# Fitting a nanobody to two strands and a helix of a CHAP domain

The target is a CHAP domain-containing protein from Treponema sp.; domains of this family are often enzymes that cut bacterial cell-wall peptides. The binder, a nanobody, covers a mostly greasy patch. Its centre is a pair of strands, one contributing L97, A98, R99, K100, C103, M104 and L105, the other K118, L119, A120 and F121. A helix with I4, V7 and N8 borders the patch, and nearby loops add I11, K12, E76 and D115. The rim is therefore charged, with the basic K12 and K118 close to the acidic D115, and E76 standing apart.

Target sequence: MTLIDFVNKYIKTKVDFDGHYGPQCVDLYRQYCRDVWKIPHTGAVEGAKDLVERYEGLPEEKKHLCLVKGMYSGMEGDAAVWGATKNNPYGHVAIVLARKLDCMLVFEQDGFKKDGAKLAFRSCNNVIGYLRPWPKED

Starting nanobody sequence: QVQLVESGGGLVQPGGSLRLSCAASRSISEMVMVGWYRQAPGKERESVASHYGFGYIGYADSVKGRFTISRDNAKNTVYLQMNSLKPEDTAVYYCTTYDAESDEFSWGQGTQVTVSS

The predicted pose of the binder on its target:
Amino acid sequence: MTLIDFVNKYIKTKVDFDGHYGPQCVDLYRQYCRDVWKIPHTGAVEGAKDLVERYEGLPEEKKHLCLVKGMYSGMEGDAAVWGATKNNPYGHVAIVLARKLDCMLVFEQDGFKKDGAKLAFRSCNNVIGYLRPWPKED
Amino acid sequence: QVQLVESGGGLVQPGGSLRLSCAASRSISEMVMVGWYRQAPGKERESVASHYGFGYIGYADSVKGRFTISRDNAKNTVYLQMNSLKPEDTAVYYCTTYDAESDEFSWGQGTQVTVSS
Repeated sequence: MTLIDFVNKYIKTKVDFDGHYGPQCVDLYRQYCRDVWKIPHTGAVEGAKDLVERYEGLPEEKKHLCLVKGMYSGMEGDAAVWGATKNNPYGHVAIVLARKLDCMLVFEQDGFKKDGAKLAFRSCNNVIGYLRPWPKED
Repeated sequence: QVQLVESGGGLVQPGGSLRLSCAASRSISEMVMVGWYRQAPGKERESVASHYGFGYIGYADSVKGRFTISRDNAKNTVYLQMNSLKPEDTAVYYCTTYDAESDEFSWGQGTQVTVSS
């Protein structure tokens, strides 16, 4: 399915990929990996920031996904990852639809059990990396 | 609360064109998404075209290359230009907006498009 198909399927729904801890941002990311990227199993993380900070220890992510650093390097279809903040030690992950300057339109789910998957604008500030498929060979 | 009123539907022959308009009761410039959905008899409502913030536009595969969504923020109006119409495009077409602050969709009443010889 496409990114837009994914958004249309899950918007306003609570995505709880593994049935644990309720709907969080990583649950939406894992659903995206399965449905769009066709990655059925992703490594366990304690928080979204671990997708970047522990990338070398995540063989399924590393096998399928390139880690791109650079706060403003986000592209359509990326999973954007934010680092920890004072009020959120786990970080955040969201799916990028578009970026203009230092702001992104994302599809995300709040890890503090809010209204489920939604579209939002997010600053690129504190983005620690982007995950995207490796370029096709040929 | 956004009120949406669609117009421009009708009966057209296969291969024909129609332009749908959707007038909004307030500014659409800050909406995260404006778009068109359709529902054929006995089918679920499906996305046709969406115009997101930052100029990002998505189309259903079945209409890509034939339909064009646009918006005129000064007139609070969303358009759908439908070219090369096919019988399978027959449906009620709904205008929608999505407001990120309220996390709510708003829907119009719909306009019927019928493509038939």

Binder residues are numbered sequentially along the chain shown, not by an antibody scheme. All structures and rankings here come from computation on modelled interfaces; nothing has been measured in the laboratory.

In the starting model, CDR2 does much of the work. F54 sits among the strand residues, Y52 bridges the helix and strands, and Y56 reaches I4, L97 and E76. V32 in CDR1 covers L105, L119 and F121. In CDR3, Y98 and F105 both lie against I11, while D103 faces the charged rim.

## 1. D103->K

D103 is a CDR3 residue at the charged rim. Its backbone hydrogen-bonds to target K12, its side chain forms a salt bridge with K12 and lies against K118, and its negative charge sits uncomfortably near D115. The change reverses that charge.

The variant ranks lower, so the working design keeps D103. K103 retains the backbone hydrogen bond and gains a salt bridge with D115, but now has K113 and K118 as like-charged neighbours. Trading one repulsion for two probably cancels the benefit of the new salt bridge.

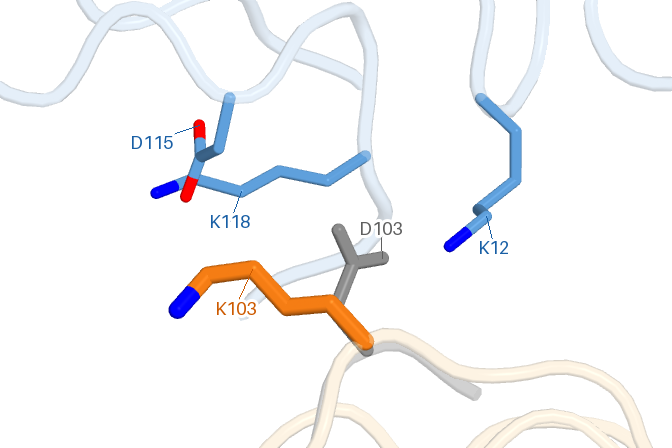
D103->K in close-up, with the old side chain in gray, the new one in orange, and target residues K12, D115 and K118 in blue. The close-ups each come from a single predicted structure, whose polar contacts are dashed; the description keeps to bonds found in a majority of the models.

## 2. F54->Y

F54, in CDR2, has the broadest contact of any binder residue: it touches A98, R99, K100, C103, M104, L105 and F121 on the target. Tyrosine keeps the aromatic ring and adds a hydroxyl.

This variant ranks far lower and is set aside. The model gives no trustworthy placement for Y54, so there are no new contacts to interpret. Since the hydroxyl is the only addition, the likely problem is a polar group, slightly larger than what was there, in a tightly surrounded spot.

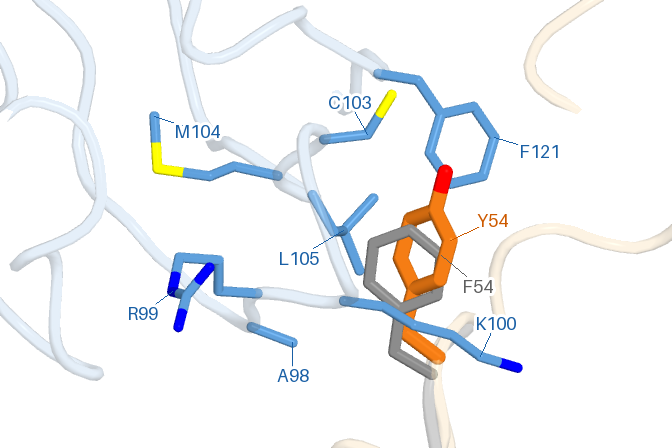
F54->Y in close-up, with target residues A98, R99, K100, C103, M104, L105 and F121.

## 3. Y98->S

Y98 opens the binder's CDR3 contact, lying against I11 and L119 of the target. Serine removes the ring and leaves a small polar side chain.

The ranking falls steeply, and Y98 stays in the working design. Here too the predicted complex is too uncertain to show where S98 would sit. Serine is probably too small to cover the two greasy target residues that the tyrosine spans.

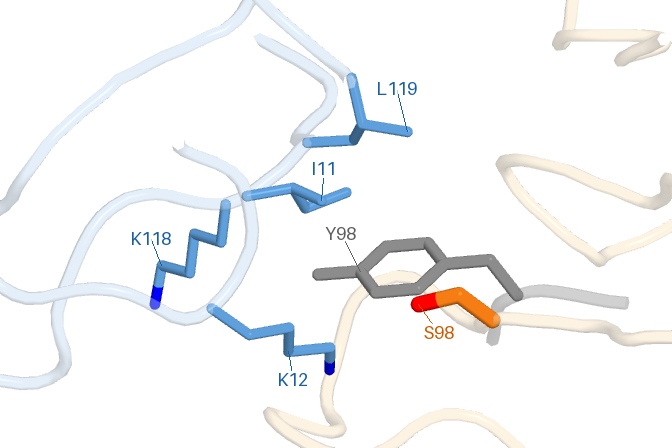
Y98->S in close-up, with target residues I11, K12, K118 and L119.

## 4. Y52->S with G58->D

Two CDR2 changes arrive together. Y52 touches I4 on the helix and L97, L105 and L119 on the strands. G58 makes only slight contact with I4. The first change removes a large aromatic side chain; the second introduces a negative charge.

Together they rank far lower, and neither is carried forward. No reliable pose emerges for either new residue. Losing the ring over four greasy target residues may well hurt, but this pair cannot separate that loss from the effect of the added charge.

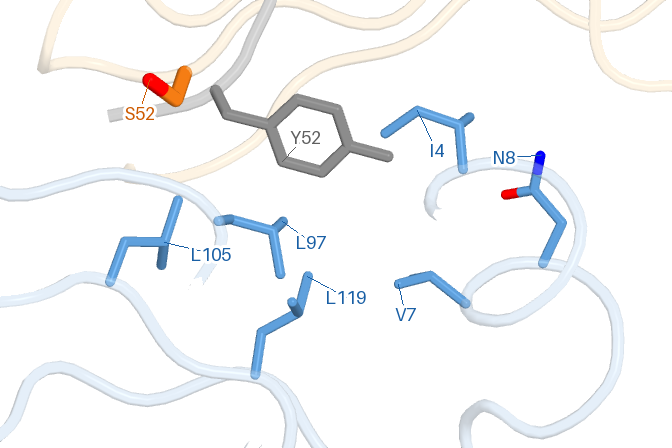
Y52->S, laid onto the earlier design's pose, with target residues I4, V7, N8, L97, L105 and L119.

## 5. G53->A

G53 lies between Y52 and F54 in CDR2, and comes only marginally within reach of target A98 and L105. Alanine adds a single methyl group.

The variant ranks higher, and A53 becomes part of the working design. The new side chain rests against F121. A small greasy group meeting an aromatic ring is a plausible source of the gain, and alanine may also make the loop less flexible than glycine does.

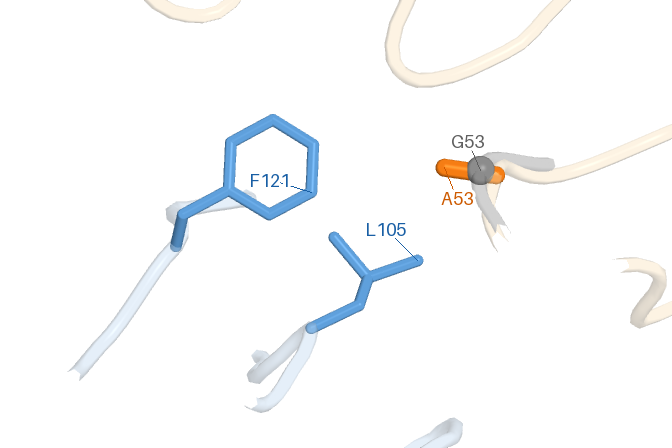
G53->A in close-up, with target residues L105 and F121.

## 6. M31->F with D103->N

This variant makes one change in CDR1 and one in CDR3. M31 has no lasting contact with the target. D103 still has its backbone hydrogen bond to K12, its contact with K118 and its awkward closeness to D115, though the salt bridge with K12 no longer appears in the current model. Asparagine is close to aspartate in size but carries no charge.

The pair ranks higher, and both changes are carried forward. F31 still has no steady target contact, while the side chain of N103 now hydrogen-bonds to the backbone of D115. Relief of the repulsion with D115 fits the improvement, but the two changes were not tested apart, so F31 may share in it.

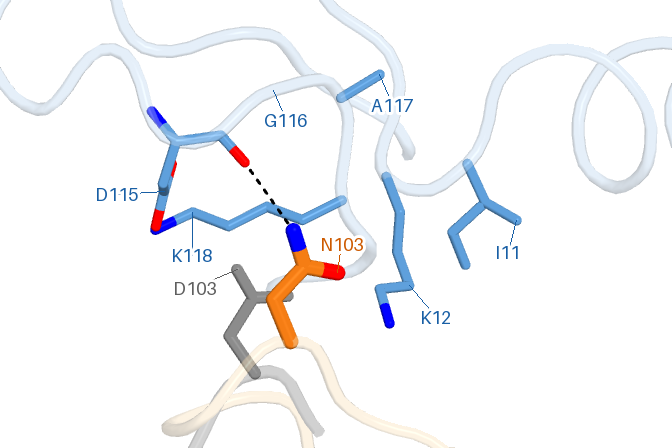
D103->N in close-up, with target residues I11, K12, D115, G116, A117 and K118.

## 7. F54->H

The working design still has F54 set among A98, R99, K100, C103, M104, L105 and F121. Histidine is also a flat ring, but smaller and more polar.

This change sends the variant far down the ranking, and F54 is retained. H54 has no dependable modelled position. A polar ring is probably a poor substitute for phenyl here, especially with the basic R99 and K100 alongside.

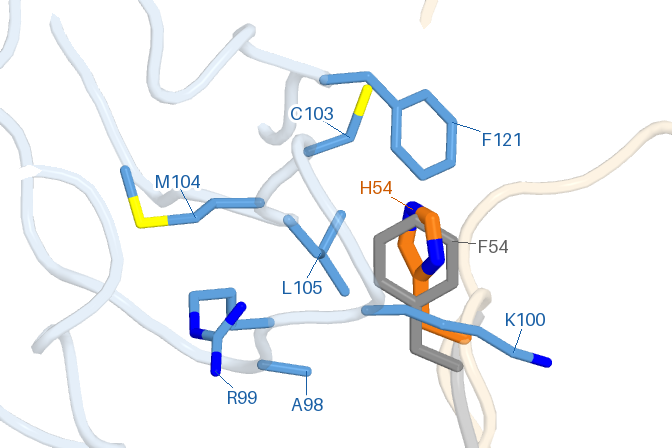
F54->H in close-up, with target residues A98, R99, K100, C103, M104, L105 and F121.

## 8. Y56->F

Y56, at the far side of CDR2, lies against I4, E76 and L97 and hydrogen-bonds to E76. Phenylalanine keeps the ring but cannot make that bond.

The ranking is essentially unchanged, and the working design keeps Y56. F56 touches the same three target residues without the hydrogen bond. The contact surface therefore seems to matter more than the bond to E76, which adds little in the prediction.

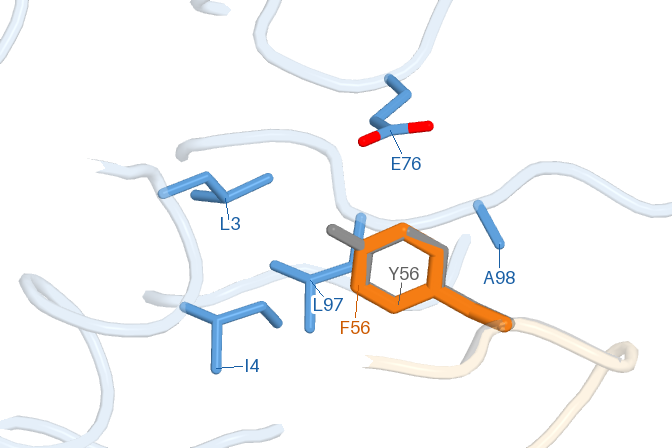
Y56->F in close-up, with target residues L3, I4, E76, L97 and A98.

## 9. F54->L

Leucine now replaces F54, the residue surrounded by both strands. It is greasy like phenylalanine, but smaller and without a ring.

The variant ranks lower, though without the collapse seen for tyrosine and histidine, and the working design is unchanged. L54 keeps contact with A98, R99, K100, M104, L105 and F121, losing only C103. Greasiness appears to preserve most of the fit, while the smaller side chain probably fills the space less well.

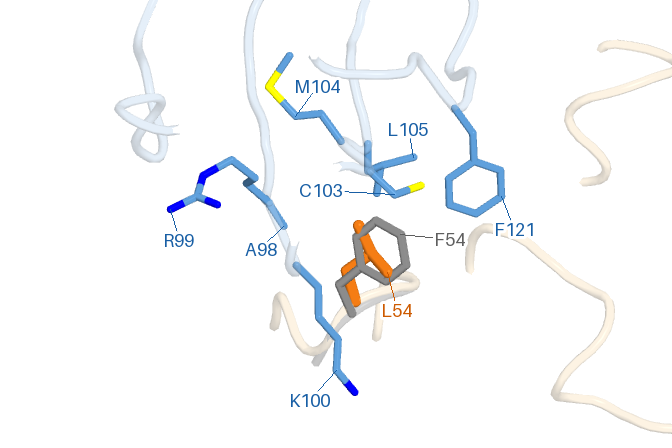
F54->L in close-up, with target residues A98, R99, K100, C103, M104, L105 and F121.

## 10. V32->A

V32, in CDR1, lies against L105, L119 and F121 of the target. Alanine trims it to a single methyl group.

The trimmed variant ranks higher and becomes the working design. A32 keeps L119 and F121 but gives up L105. Elsewhere, Y56 now reaches L3 and A100 meets F121, while the side chains of Y98 and N103 lose hydrogen bonds to the backbones of L119 and D115. These gains and losses don't clearly account for the result; a smaller residue may simply let the surrounding loops settle more comfortably.

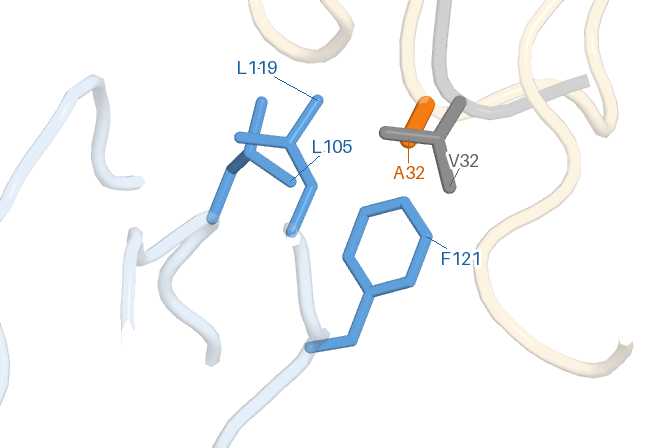
V32->A in close-up, with target residues L105, L119 and F121.

## 11. F54->I

F54 has the same seven target neighbours as before. Isoleucine is as greasy as leucine and about the same size, but it branches closer to the backbone.

It ranks far lower, so F54 remains. Unlike L54, I54 has no confidently predicted placement. With size and greasiness nearly matched between the two, the difference probably lies in side-chain shape.

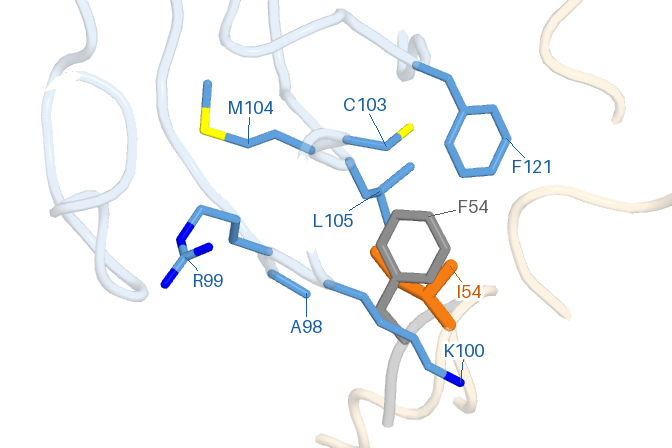
F54->I in close-up, with target residues A98, R99, K100, C103, M104, L105 and F121.

## 12. Y56->S with G58->D

Y56 now touches L3, I4, E76 and L97 and hydrogen-bonds to E76. G58 again has only a slight contact with I4. The paired changes shrink the first side chain and give the second a negative charge.

The result ranks far lower, and both original residues stay. The model is not sure enough of the complex to assign contacts to S56 or D58. Serine gives up most of the greasy surface at position 56, but D58 changed too, so the blame cannot be divided.

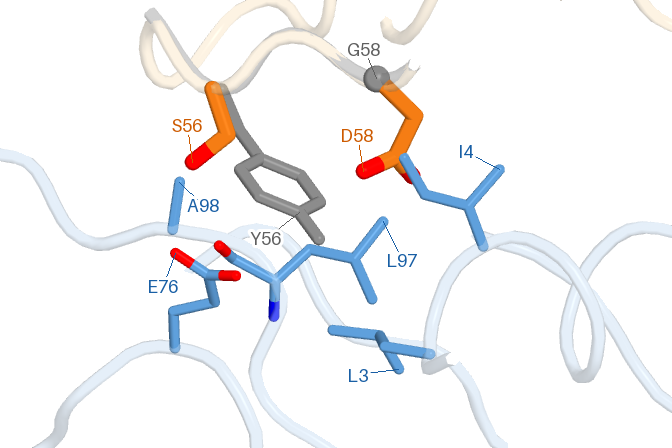
Y56->S and G58->D, laid onto the earlier design's pose, with target residues L3, I4, E76, L97 and A98.

## 13. M33->V

M33, in CDR1, only grazes target L119. Valine is shorter and branched.

This variant ranks lower, and M33 is kept. V33 still only grazes L119, yet the side chains of Y98 and N103 regain their hydrogen bonds to the backbones of L119 and D115. The listed contacts therefore don't explain the decline.

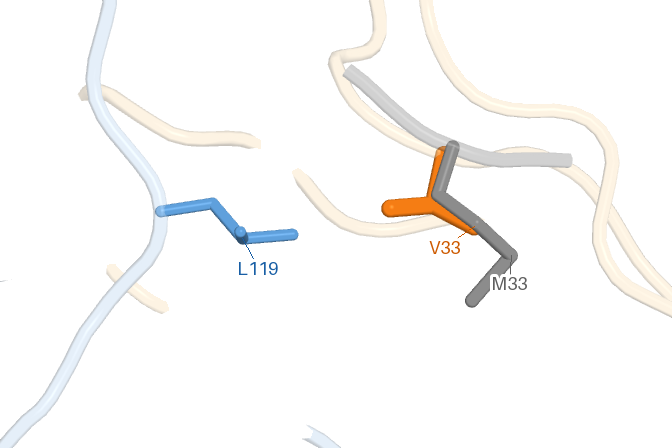
M33->V in close-up, with target residue L119.

## 14. Y56->L

At position 56, the working design has tyrosine against L3, I4, E76 and L97, with a hydrogen bond to E76. Leucine removes both the ring and the hydroxyl but remains greasy.

It ranks higher, and L56 joins the working design. The new side chain keeps I4, E76 and L97, giving up L3 and the hydrogen bond. A compact aliphatic group probably suits I4 and L97 well enough to outweigh what is lost.

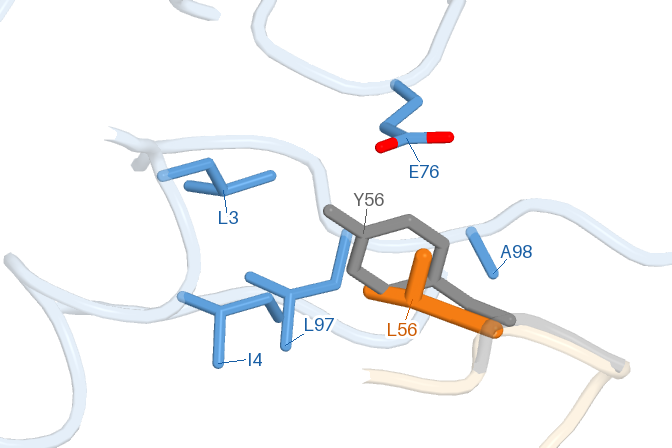
Y56->L in close-up, with target residues L3, I4, E76, L97 and A98.

## 15. Y52->R

Y52 still links the target's helix and strands through I4, L97, L105 and L119. Arginine is long enough to reach them but ends in a positive charge.

The variant ranks far lower, leaving Y52 in place. R52 cannot be positioned with confidence. All four neighbours of the tyrosine are greasy and none can pair with the charge, which probably makes burying it costly.

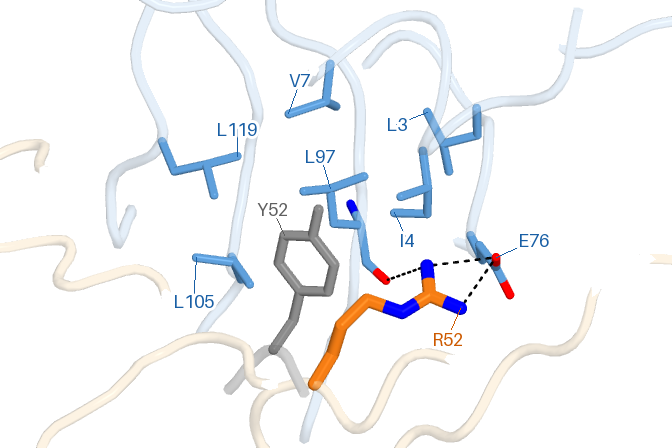
Y52->R in close-up, with target residues L3, I4, V7, E76, L97, L105 and L119.

## 16. Y98->G

Y98 continues to cover I11 and L119. Glycine removes its side chain altogether.

The ranking drops sharply, and the working design keeps Y98. G98 has no steady target contact, and the rest of CDR3 shifts its contacts. A100 meets A120, while N103 touches K12 and its side chain hydrogen-bonds to the backbone of A117. In exchange, N103 loses its backbone hydrogen bond to K12, and E104 loses its salt bridge with K12. The missing ring likely leaves the greasy surface uncovered, and the new contacts don't make up for it.

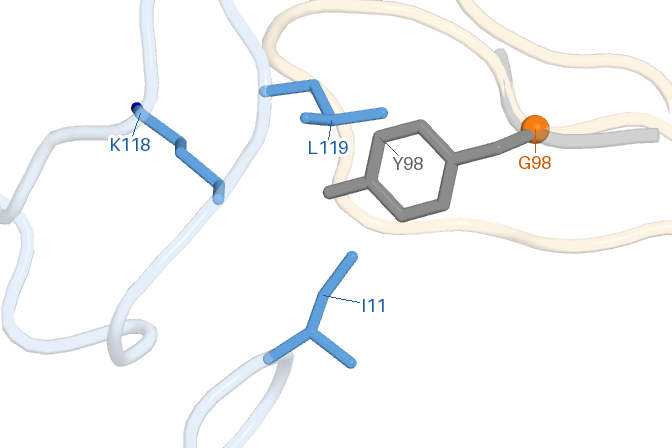
Y98->G in close-up, with target residues I11, K118 and L119.

## 17. L56->K with Y98->I

One change falls in CDR2 and the other in CDR3. L56 touches I4, E76 and L97; Y98 touches I11 and L119. Lysine brings a positive charge near E76, while isoleucine keeps position 98 greasy but removes the ring.

Together they rank far lower, and neither is adopted. K56 does form a salt bridge with E76 but loses L97, while I98 keeps L119 and loses I11. Greasy contact shrinks at both sites, a likely cause, though the share belonging to each change remains unknown.

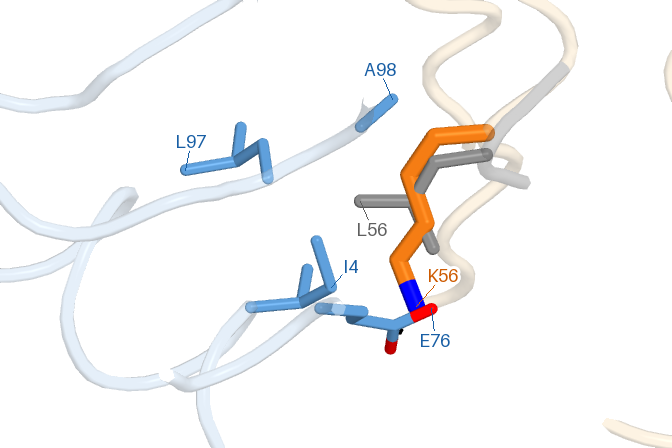
L56->K in close-up, with target residues I4, E76, L97 and A98.

## The final design and what this target wants

The best design overall carries M31->F, V32->A, G53->A, Y56->L and D103->N. It ranks far higher than the starting nanobody, and its interface is predicted with confidence.

Final nanobody sequence: QVQLVESGGGLVQPGGSLRLSCAASRSISEFAMVGWYRQAPGKERESVASHYAFGLIGYADSVKGRFTISRDNAKNTVYLQMNSLKPEDTAVYYCTTYDAESNEFSWGQGTQVTVSS

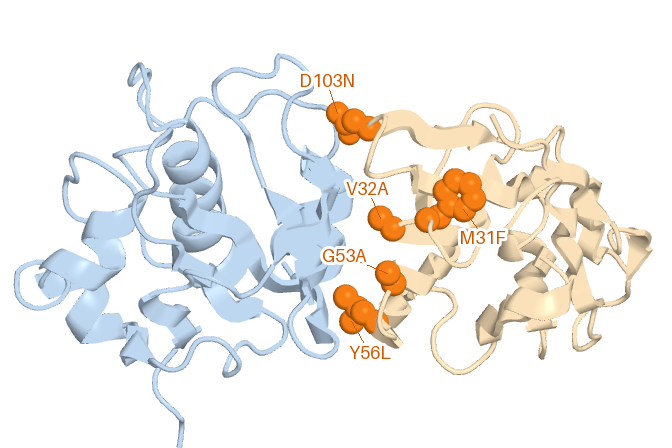
The whole final complex, with the target in pale blue, the binder in pale orange, and the side chains that differ from the start shown as orange spheres.

The predictions favor a binder that meets the strands with well-shaped greasy side chains and treats the charged rim with care. Position 54 is the most exacting: phenylalanine is best, leucine is a weaker stand-in, and tyrosine, histidine and isoleucine all fare much worse. Position 52 favors tyrosine over the helix and strands. Arginine fails there on its own, while serine was tried only beside G58->D.

Position 98 also wants tyrosine to cover I11 and L119. Serine and glycine each fall far behind, and isoleucine did no better in its one, paired test. Position 56 is more forgiving: phenylalanine matches tyrosine and leucine surpasses both. Serine and lysine appear only in losing pairs, so the case against them is less certain.

Small residues suit positions 32 and 53, where alanine is favored. M33 is better left alone than changed to valine, for reasons the contacts don't reveal. At position 103, lysine is disfavored; uncharged asparagine looks promising beside D115, though it arrived with M31->F. E104 and F105 were never varied, but their modelled contacts with K12, and with I11 for F105, are reasons to keep them.

What to avoid is a polar or charged group among the strand residues, the loss of a large ring at 52 or 98, and a new charge placed beside its like. A new salt bridge at the rim is no guarantee of a better rank if greasy contact is lost or repulsion is gained in the process.